Q: An aspartate on a target loop sits ringed by the nanobody's CDR2. Which proteins are these?

A: The target is a minor tail protein, possibly just one domain of it, and the binder is a nanobody. Structures and binding changes alike come from a computer model, not from measurement.

Q: These are the starting sequences.

Target: MTFTHYSEPAPVVSDGNRKVVASLGEVAGLELAYLAVESPEGAGQIVLTIPELRSVSTALQELDPEWKPSTGGYHLYRVAVSSYPEGALIFYADDDGEEFGYPNPDWEPEGWDPDPGYIEQYGGRRFYWPSTRREYKSLSSAKSRAKLIESYGATAVVERSSRITWPGDGQ

Nanobody: QVQLVESGGGLVQAGGSLRLSCAASGFTFSNYAMAWYRQAPGKEREWVAAISSRGSEAKYADSVKGRFTISRDNAKNTVYLQMNSLKPEDTAVYYCYVRTSGAYWGQGTQVTVSA

This is the structural model for those sequences.
Amino acid sequence: MTFTHYSEPAPVVSDGNRKVVASLGEVAGLELAYLAVESPEGAGQIVLTIPELRSVSTALQELDPEWKPSTGGYHLYRVAVSSYPEGALIFYADDDGEEFGYPNPDWEPEGWDPDPGYIEQYGGRRFYWPSTRREYKSLSSAKSRAKLIESYGATAVVERSSRITWPGDGQ
Amino acid sequence: QVQLVESGGGLVQAGGSLRLSCAASGFTFSNYAMAWYRQAPGKEREWVAAISSRGSEAKYADSVKGRFTISRDNAKNTVYLQMNSLKPEDTAVYYCYVRTSGAYWGQGTQVTVSA
């Protein structure tokens, strides 16, 4: 099983010949924190569960009572579809010869039986893929959207933005 | 095995009409969108038209919109291209196309439009 980073590991420490990077990611769906060190003495890496990361944070605060974690900011999440089921897209090329896939309006997932609320909203029983343009404030909401998309036979991943801050964050 | 066989090409004078057919086999035809492409001498192959798996939606390149009509008959596993108001610029080899797990082309049928 291989650690999958949600984003490119970001530098935490970069001072002369020493570098520490960190990221969040997963192994087989289990969310983990990744830390790696590179220095002239060598390199090493470790992965931690989120509760373990919190325990380390607590321990560090007890060792240095003036230490404060970075504050302010947040992340947004979005869903990306990496593959669609066979037949779900129709393809044609643009003027430059680049082929594009568009949703096949005649395609529906096996056993498609939309409830009355869906039919009222969309004006019929035609299948529409759930939108991936939406940005979510929580990982769990994005994961629920990804699971919905996957229940129709696609493959989906959740992407996390870089940290977003506003003037005055951290005050 | 996927097979696509075009027919209906020929020589026609400008302003005339032709109807191309593409007989499909080796896959579940009613599950896939179908397309027509064409390739003129010395040019790259270009997309012409596409039709959804049950025919509910059709799309056309700007150069043929209003003159060409794509249609399909799922009982006969056949896709058609009705070409009206033909111009010399429409001269090309016309290819039927489907994308299943891979991309598949027919052998092509020659359409020649004389001035």

How do they meet?

A: Numbering runs sequentially along each chain, without an antibody scheme. CDR2 surrounds the target's Asp106. CDR1 and CDR3 reach its Glu86 loop, and the framework joins all three CDRs against strands bearing its Ile90 to Ala93 and Glu99. Swapped residues are always the nanobody's, and the residues they touch are the target's. The best design so far serves as the template.

Q: What comes of serine 52 to threonine with glycine 55 to proline, in CDR2? Ser52 lies against Pro105 and hydrogen-bonds to Asp106, as does Gly55's backbone.

A: The pair is predicted to impair binding, and no reliable pose emerges. Proline lacks a backbone NH and threonine adds bulk, so either could disturb the loop.

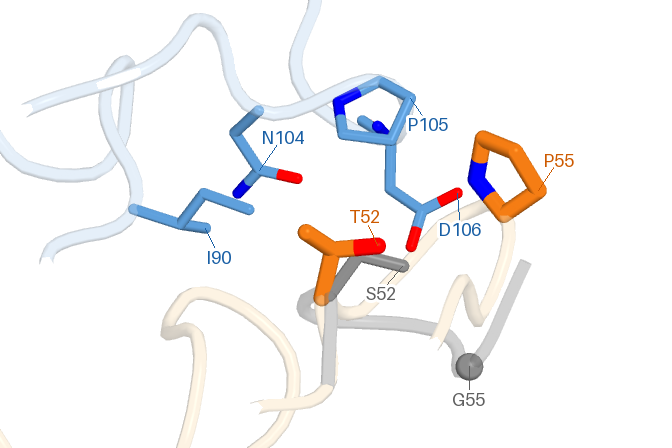
Serine 52 to threonine and glycine 55 to proline are overlaid on the template's pose near Pro105 and Asp106, with old side chains gray, new ones orange and target residues blue. These views use one predicted model apiece and draw its polar contacts as dashes; some don't hold up in repeat predictions, and the text doesn't count them.

Q: Tyr97 in CDR3 hydrogen-bonds to Glu99. What about tyrosine 97 to valine?

A: Predicted binding is greatly improved, and this variant becomes the template. Val97 has no lasting target contact, but the nanobody's Tyr37 now rests against Glu99, its Trp47 hydrogen-bonds to Phe91's backbone, and its Ala50 meets Ile90. Removing the ring may let the surfaces settle closer.

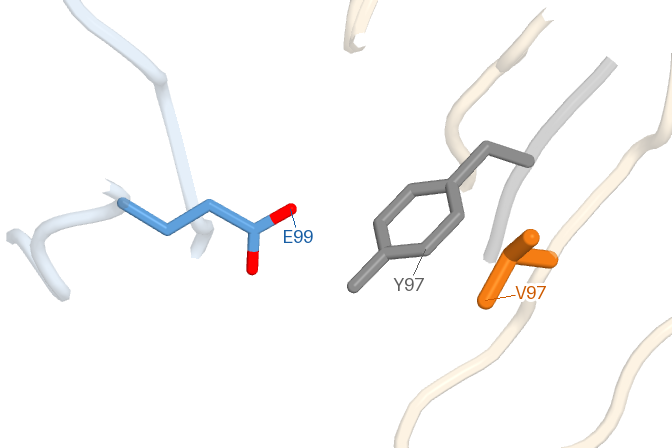
Tyrosine 97 to valine is shown with the target's Glu99.

Q: And asparagine 31 to threonine with serine 52 to glutamine? Asn31 in CDR1 grazes Gly87 and Asn104, while Ser52 touches Pro105 and bonds to Asp106.

A: This is predicted to destabilize the complex severely, leaving no trustworthy pose. Glutamine may be too long for serine's space, though the swaps cannot be separated.

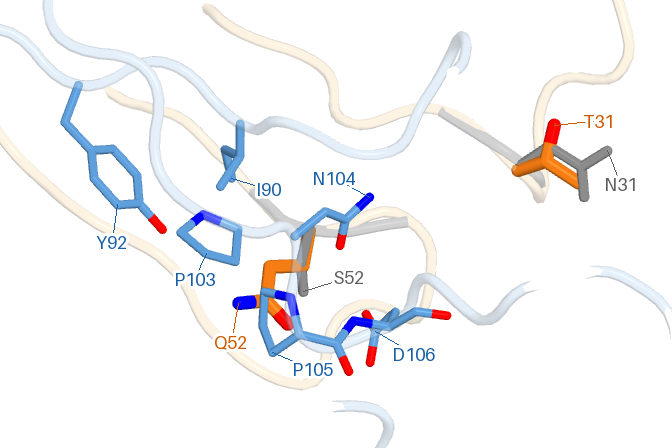
Asparagine 31 to threonine and serine 52 to glutamine are overlaid on the template's pose near Asn104, Pro105 and Asp106.

Q: How does asparagine 31 to arginine fare with serine 53 to leucine? Asn31 only brushes the target; Ser53 in CDR2 hydrogen-bonds to Asn104 and, through its backbone, Asp106.

A: Predicted binding is sharply reduced, and the placement is uncertain. Leucine's side chain cannot hydrogen-bond to Asn104, but the bulky arginine could also be responsible.

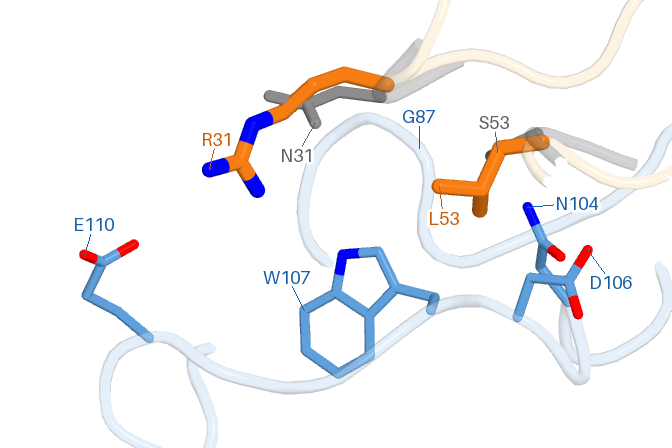
Asparagine 31 to arginine and serine 53 to leucine appear with the target's Gly87, Asn104 and Asp106.

Q: In CDR2, Ser56 bonds to Asp106 through backbone and side chain, and Lys59 lies on Tyr92. What of serine 56 to asparagine plus lysine 59 to leucine?

A: Together they are predicted to impair binding heavily, with no dependable pose. Asparagine may fit the aspartate poorly, or leucine may not reproduce lysine's slender reach along the ring.

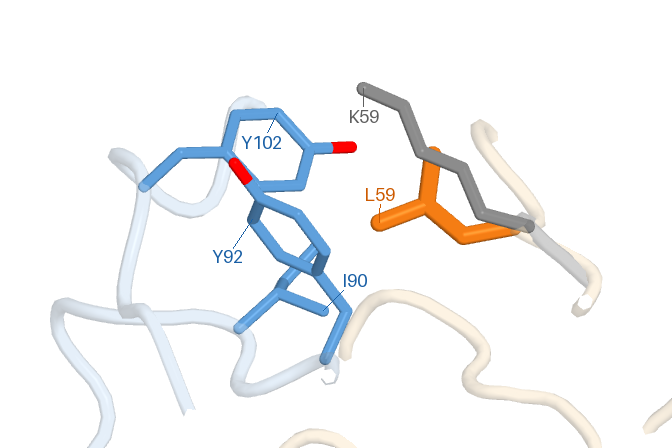
Lysine 59 to leucine is shown with the target's Ile90, Tyr92 and Tyr102.

Q: Ser101 in CDR3 makes a backbone hydrogen bond to Glu86. What does serine 101 to threonine do?

A: It is predicted to destabilize the complex. Thr101 keeps the bond and adds packing against Glu86, so the contacts do not explain the loss.

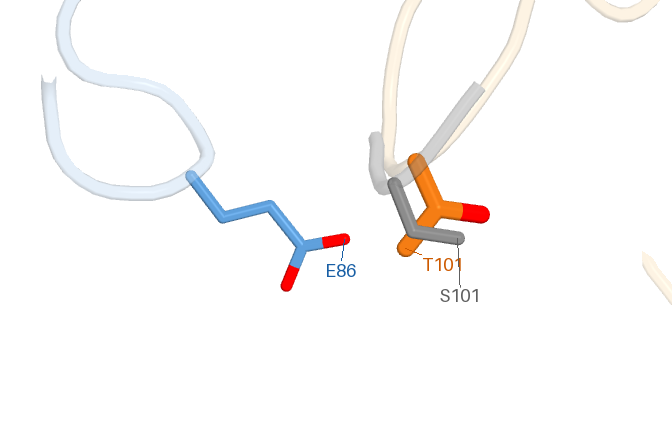
Serine 101 to threonine appears beside the target's Glu86.

Q: What about tyrosine 32 to glutamate with arginine 99 to valine? Tyr32 in CDR1 bonds to Glu86 and covers it and Gly87. Arg99 in CDR3 rests on Phe91 and forms a salt bridge with the target's Glu99.

A: Predicted binding is much reduced, and no clear pose remains. One swap puts negative charge near Glu86 and the other removes a positive partner; both plausibly hurt at this acidic site.

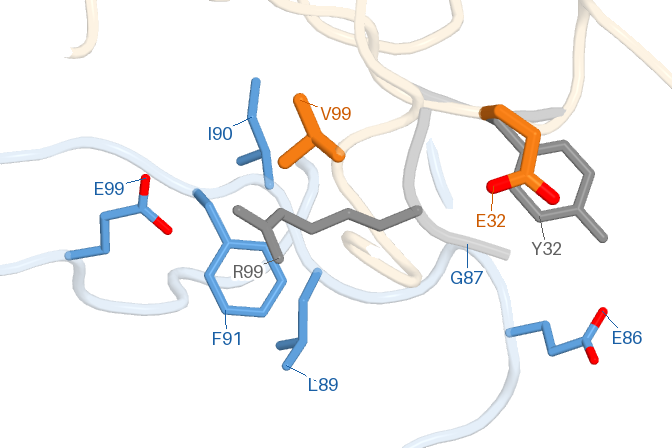
Tyrosine 32 to glutamate and arginine 99 to valine are overlaid on the template's pose near Glu86, Phe91 and Glu99.

Q: Lys59 lies against Tyr92. How about lysine 59 to phenylalanine?

A: That is predicted to impair binding. Phe59 touches Ile90 and Tyr102 instead, and the contacts that the nanobody's Tyr37, Trp47 and Ala50 gained with Val97 disappear. The ring may shift the binder on the strands.

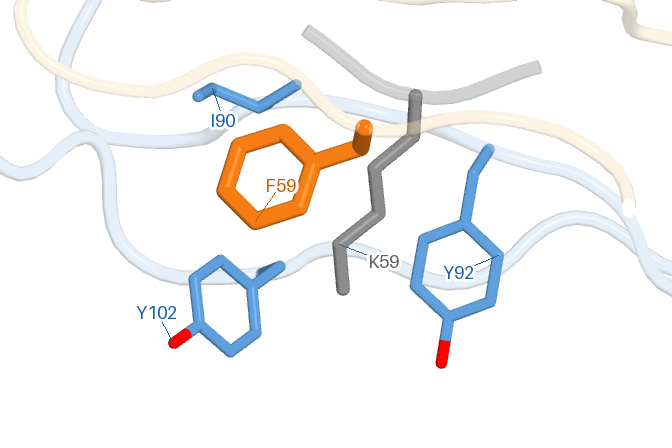
Lysine 59 to phenylalanine is shown among the target's Ile90, Tyr92 and Tyr102.

Q: Arg54 in CDR2 packs against Asp106, with hydrogen bonds involving both residues' backbones. What follows from arginine 54 to histidine?

A: Predicted binding is essentially unchanged, and the template stays. His54 keeps the packing and its own backbone bond but loses the bond to Asp106's backbone, which suggests the nanobody's main chain matters more here.

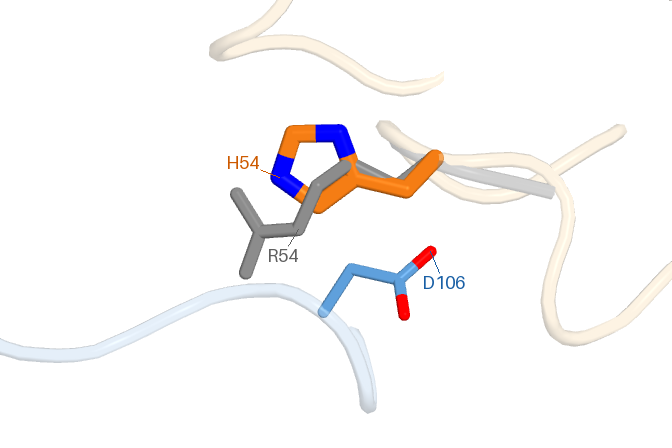
Arginine 54 to histidine appears with the target's Asp106.

Q: And asparagine 31 to tyrosine with arginine 54 to glutamine? Asn31 skims Gly87 and Asn104, while Arg54 holds Asp106.

A: The variant is predicted to destabilize the complex greatly and has no convincing pose. Since histidine is tolerated at 54, tyrosine's bulk is a suspect, but glutamine is not cleared.

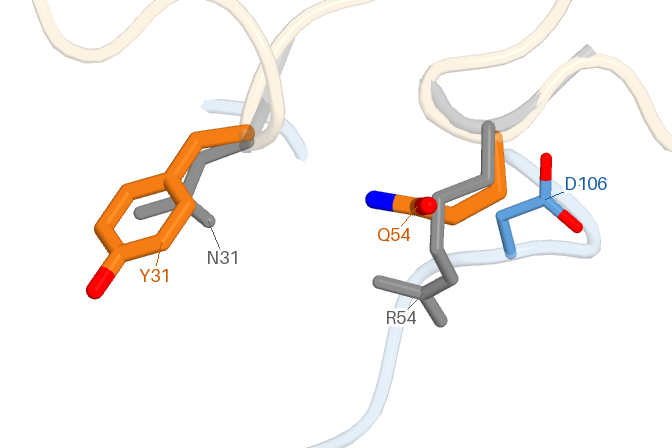
Asparagine 31 to tyrosine and arginine 54 to glutamine are shown with the target's Asp106.

Q: What does serine 52 to arginine do, given that Ser52 nestles against Pro105 and bonds to Asp106?

A: It is predicted to impair binding severely, with no reliable placement. Although the charge complements the aspartate, arginine probably cannot fit.

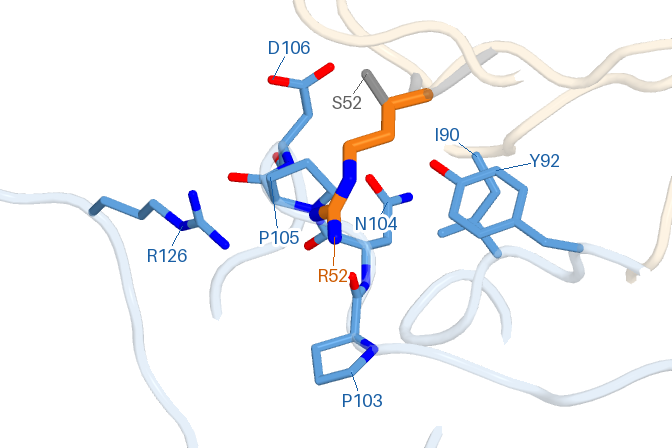
Serine 52 to arginine is overlaid on the template's pose near Pro105, Asp106 and Arg126.

Q: And serine 52 to lysine, replacing the same hydroxyl beside Pro105 and Asp106?

A: Predicted binding is again greatly reduced, and the pose is unresolved. Even a slimmer positive side chain seems too long.

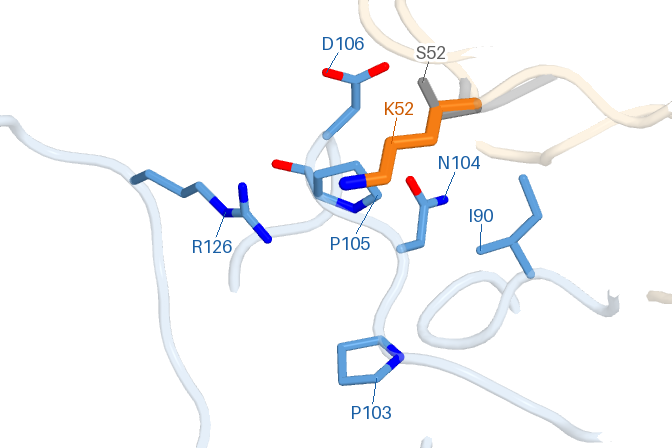
Serine 52 to lysine is overlaid on the template's pose near Asn104, Pro105 and Asp106.

Q: Ser53 bonds to Asn104 and Asp106, and Thr100 in CDR3 hardly reaches Glu86. What about serine 53 to asparagine with threonine 100 to arginine?

A: The pair is predicted to stabilize the complex, and both swaps enter the template. Asn53 keeps serine's bonds, packs against Asp106 and adds a bond to its backbone. Arg100 lies against Glu86 in a salt bridge, while the nanobody's Ser101 loses its bond there. Added polar pairing likely helps, though neither swap can be credited alone.

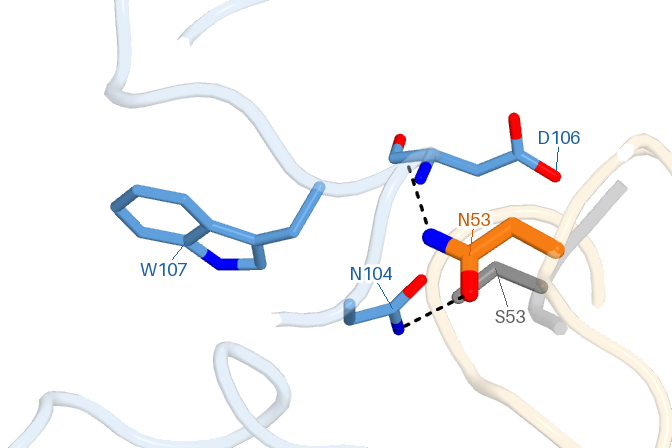
Serine 53 to asparagine is shown with the target's Asn104, Asp106 and Trp107.

Q: In this template, Glu57 in CDR2 hydrogen-bonds to Tyr92 and touches both it and Pro105. What of glutamate 57 to tyrosine?

A: Predicted binding is steeply reduced. Tyr57 retains only Pro105. The nanobody's Ser101 regains Glu86, but its Trp47 loses the Phe91 bond and its Ala50 leaves Tyr92. The larger ring may pry the binder from that strand.

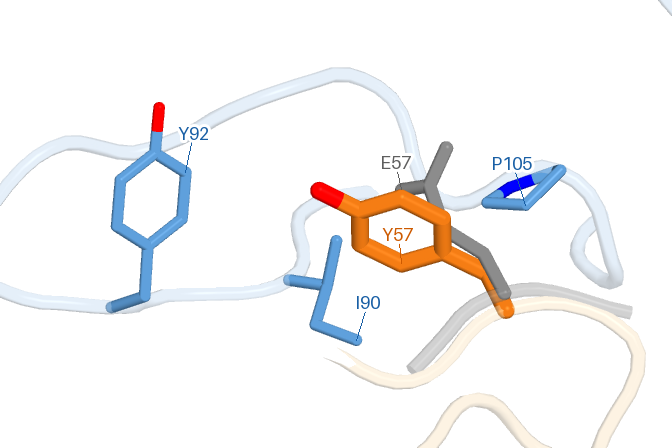
Glutamate 57 to tyrosine appears with the target's Ile90, Tyr92 and Pro105.

Q: Arg54 now also forms a salt bridge with Asp106, as Arg100 does with Glu86. How does arginine 54 to glutamine fare with arginine 100 to aspartate?

A: It is predicted to destabilize the complex markedly, and no credible pose is found. Neither replacement can form those bridges, and Asp100 would likely repel Glu86.

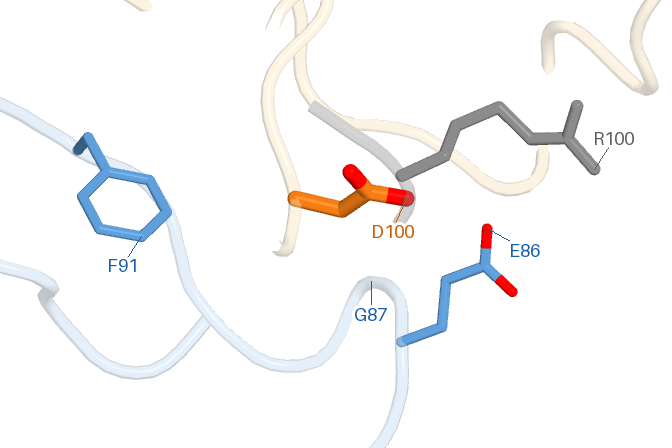
Arginine 100 to aspartate is shown with the target's Glu86, Gly87 and Phe91.

Q: And alanine 50 to isoleucine with arginine 100 to histidine? Ala50 in CDR2 sits against Ile90 and Tyr92, while Arg100 pairs with Glu86.

A: These are predicted to impair binding greatly, leaving the pose in doubt. Isoleucine may crowd the strand, and the shorter, mostly neutral histidine is a poor salt-bridge partner; their shares are unknown.

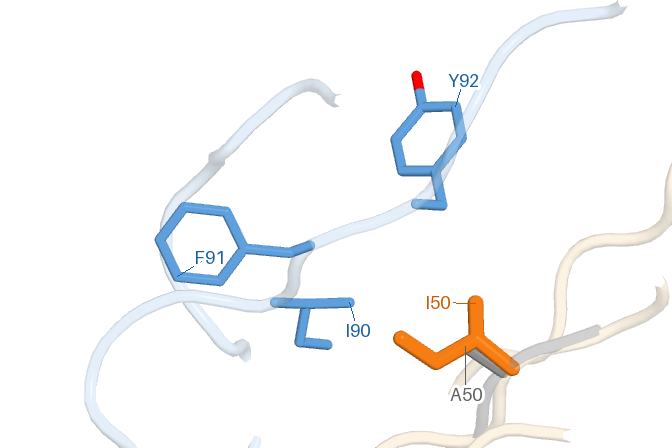
Alanine 50 to isoleucine appears against the target's Ile90, Phe91 and Tyr92.

Q: What happens with serine 52 to aspartate, where serine touches Pro105 and bonds to Asp106?

A: Predicted binding is drastically reduced, without a dependable pose. Like charges probably repel, but setbacks with positive replacements too suggest that space is the common limit.

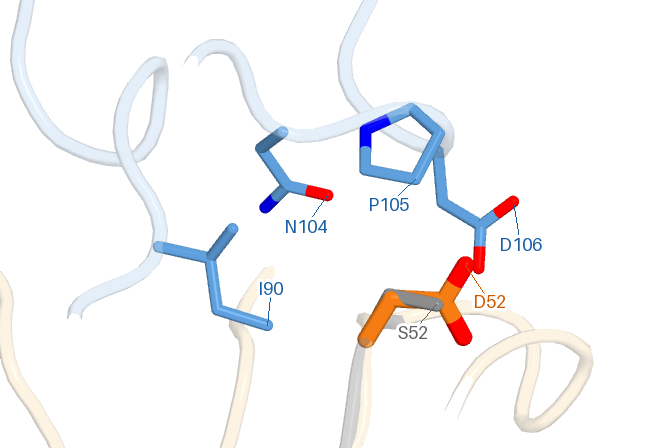
Serine 52 to aspartate is overlaid on the template's pose near Pro105 and Asp106.

Q: Tyr32 bonds to Glu86 and lies over it and Gly87. What about tyrosine 32 to lysine?

A: This is predicted to destabilize the complex severely, and no firm pose results. Positive charge apparently cannot replace the ring's flat packing and hydroxyl.

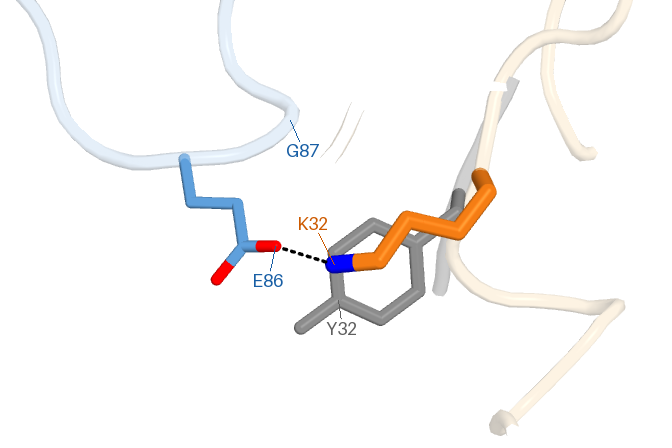
Tyrosine 32 to lysine is shown with the target's Glu86 and Gly87.

Q: Which design is best overall?

A: The one combining tyrosine 97 to valine, serine 53 to asparagine and threonine 100 to arginine. Its predicted binding is greatly improved over the start, although the modelled interface is only moderately certain.

Final sequence: QVQLVESGGGLVQAGGSLRLSCAASGFTFSNYAMAWYRQAPGKEREWVAAISNRGSEAKYADSVKGRFTISRDNAKNTVYLQMNSLKPEDTAVYYCVVRRSGAYWGQGTQVTVSA

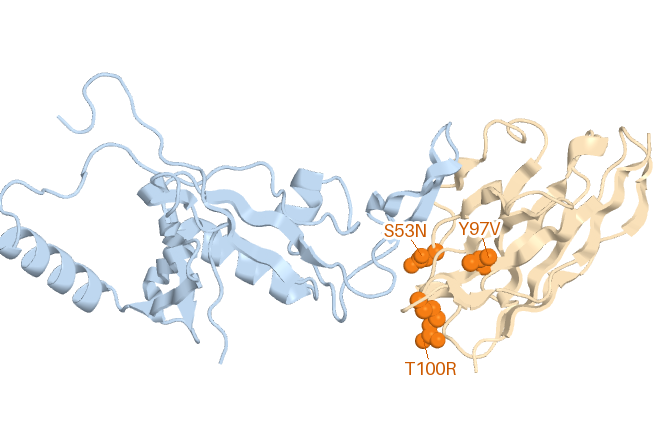
The final complex shows the target in pale blue and the nanobody in pale orange, with changed side chains as orange spheres.

Q: What does this target want from a binder?

A: The predictions favor a compact, hydrogen-bonding CDR2 around the target's Asp106: small Ser52, polar Asn53 and the backbone of residues 53 to 56, with some latitude at 54. They favor the nanobody's Tyr32 and Arg100 at the target's Glu86, and its Arg99 against the target's Phe91 and Glu99. Along the strands, they favor a modest side chain at 97, with the nanobody's Tyr37, Trp47, Ala50, Glu57 and Lys59 fitting closely. Support for positions changed only in pairs is less certain.

They argue against enlarging 52, replacing the ring at 32 with a charge, putting rings at 57 or 59 and, more tentatively, placing acids near the target's Glu86.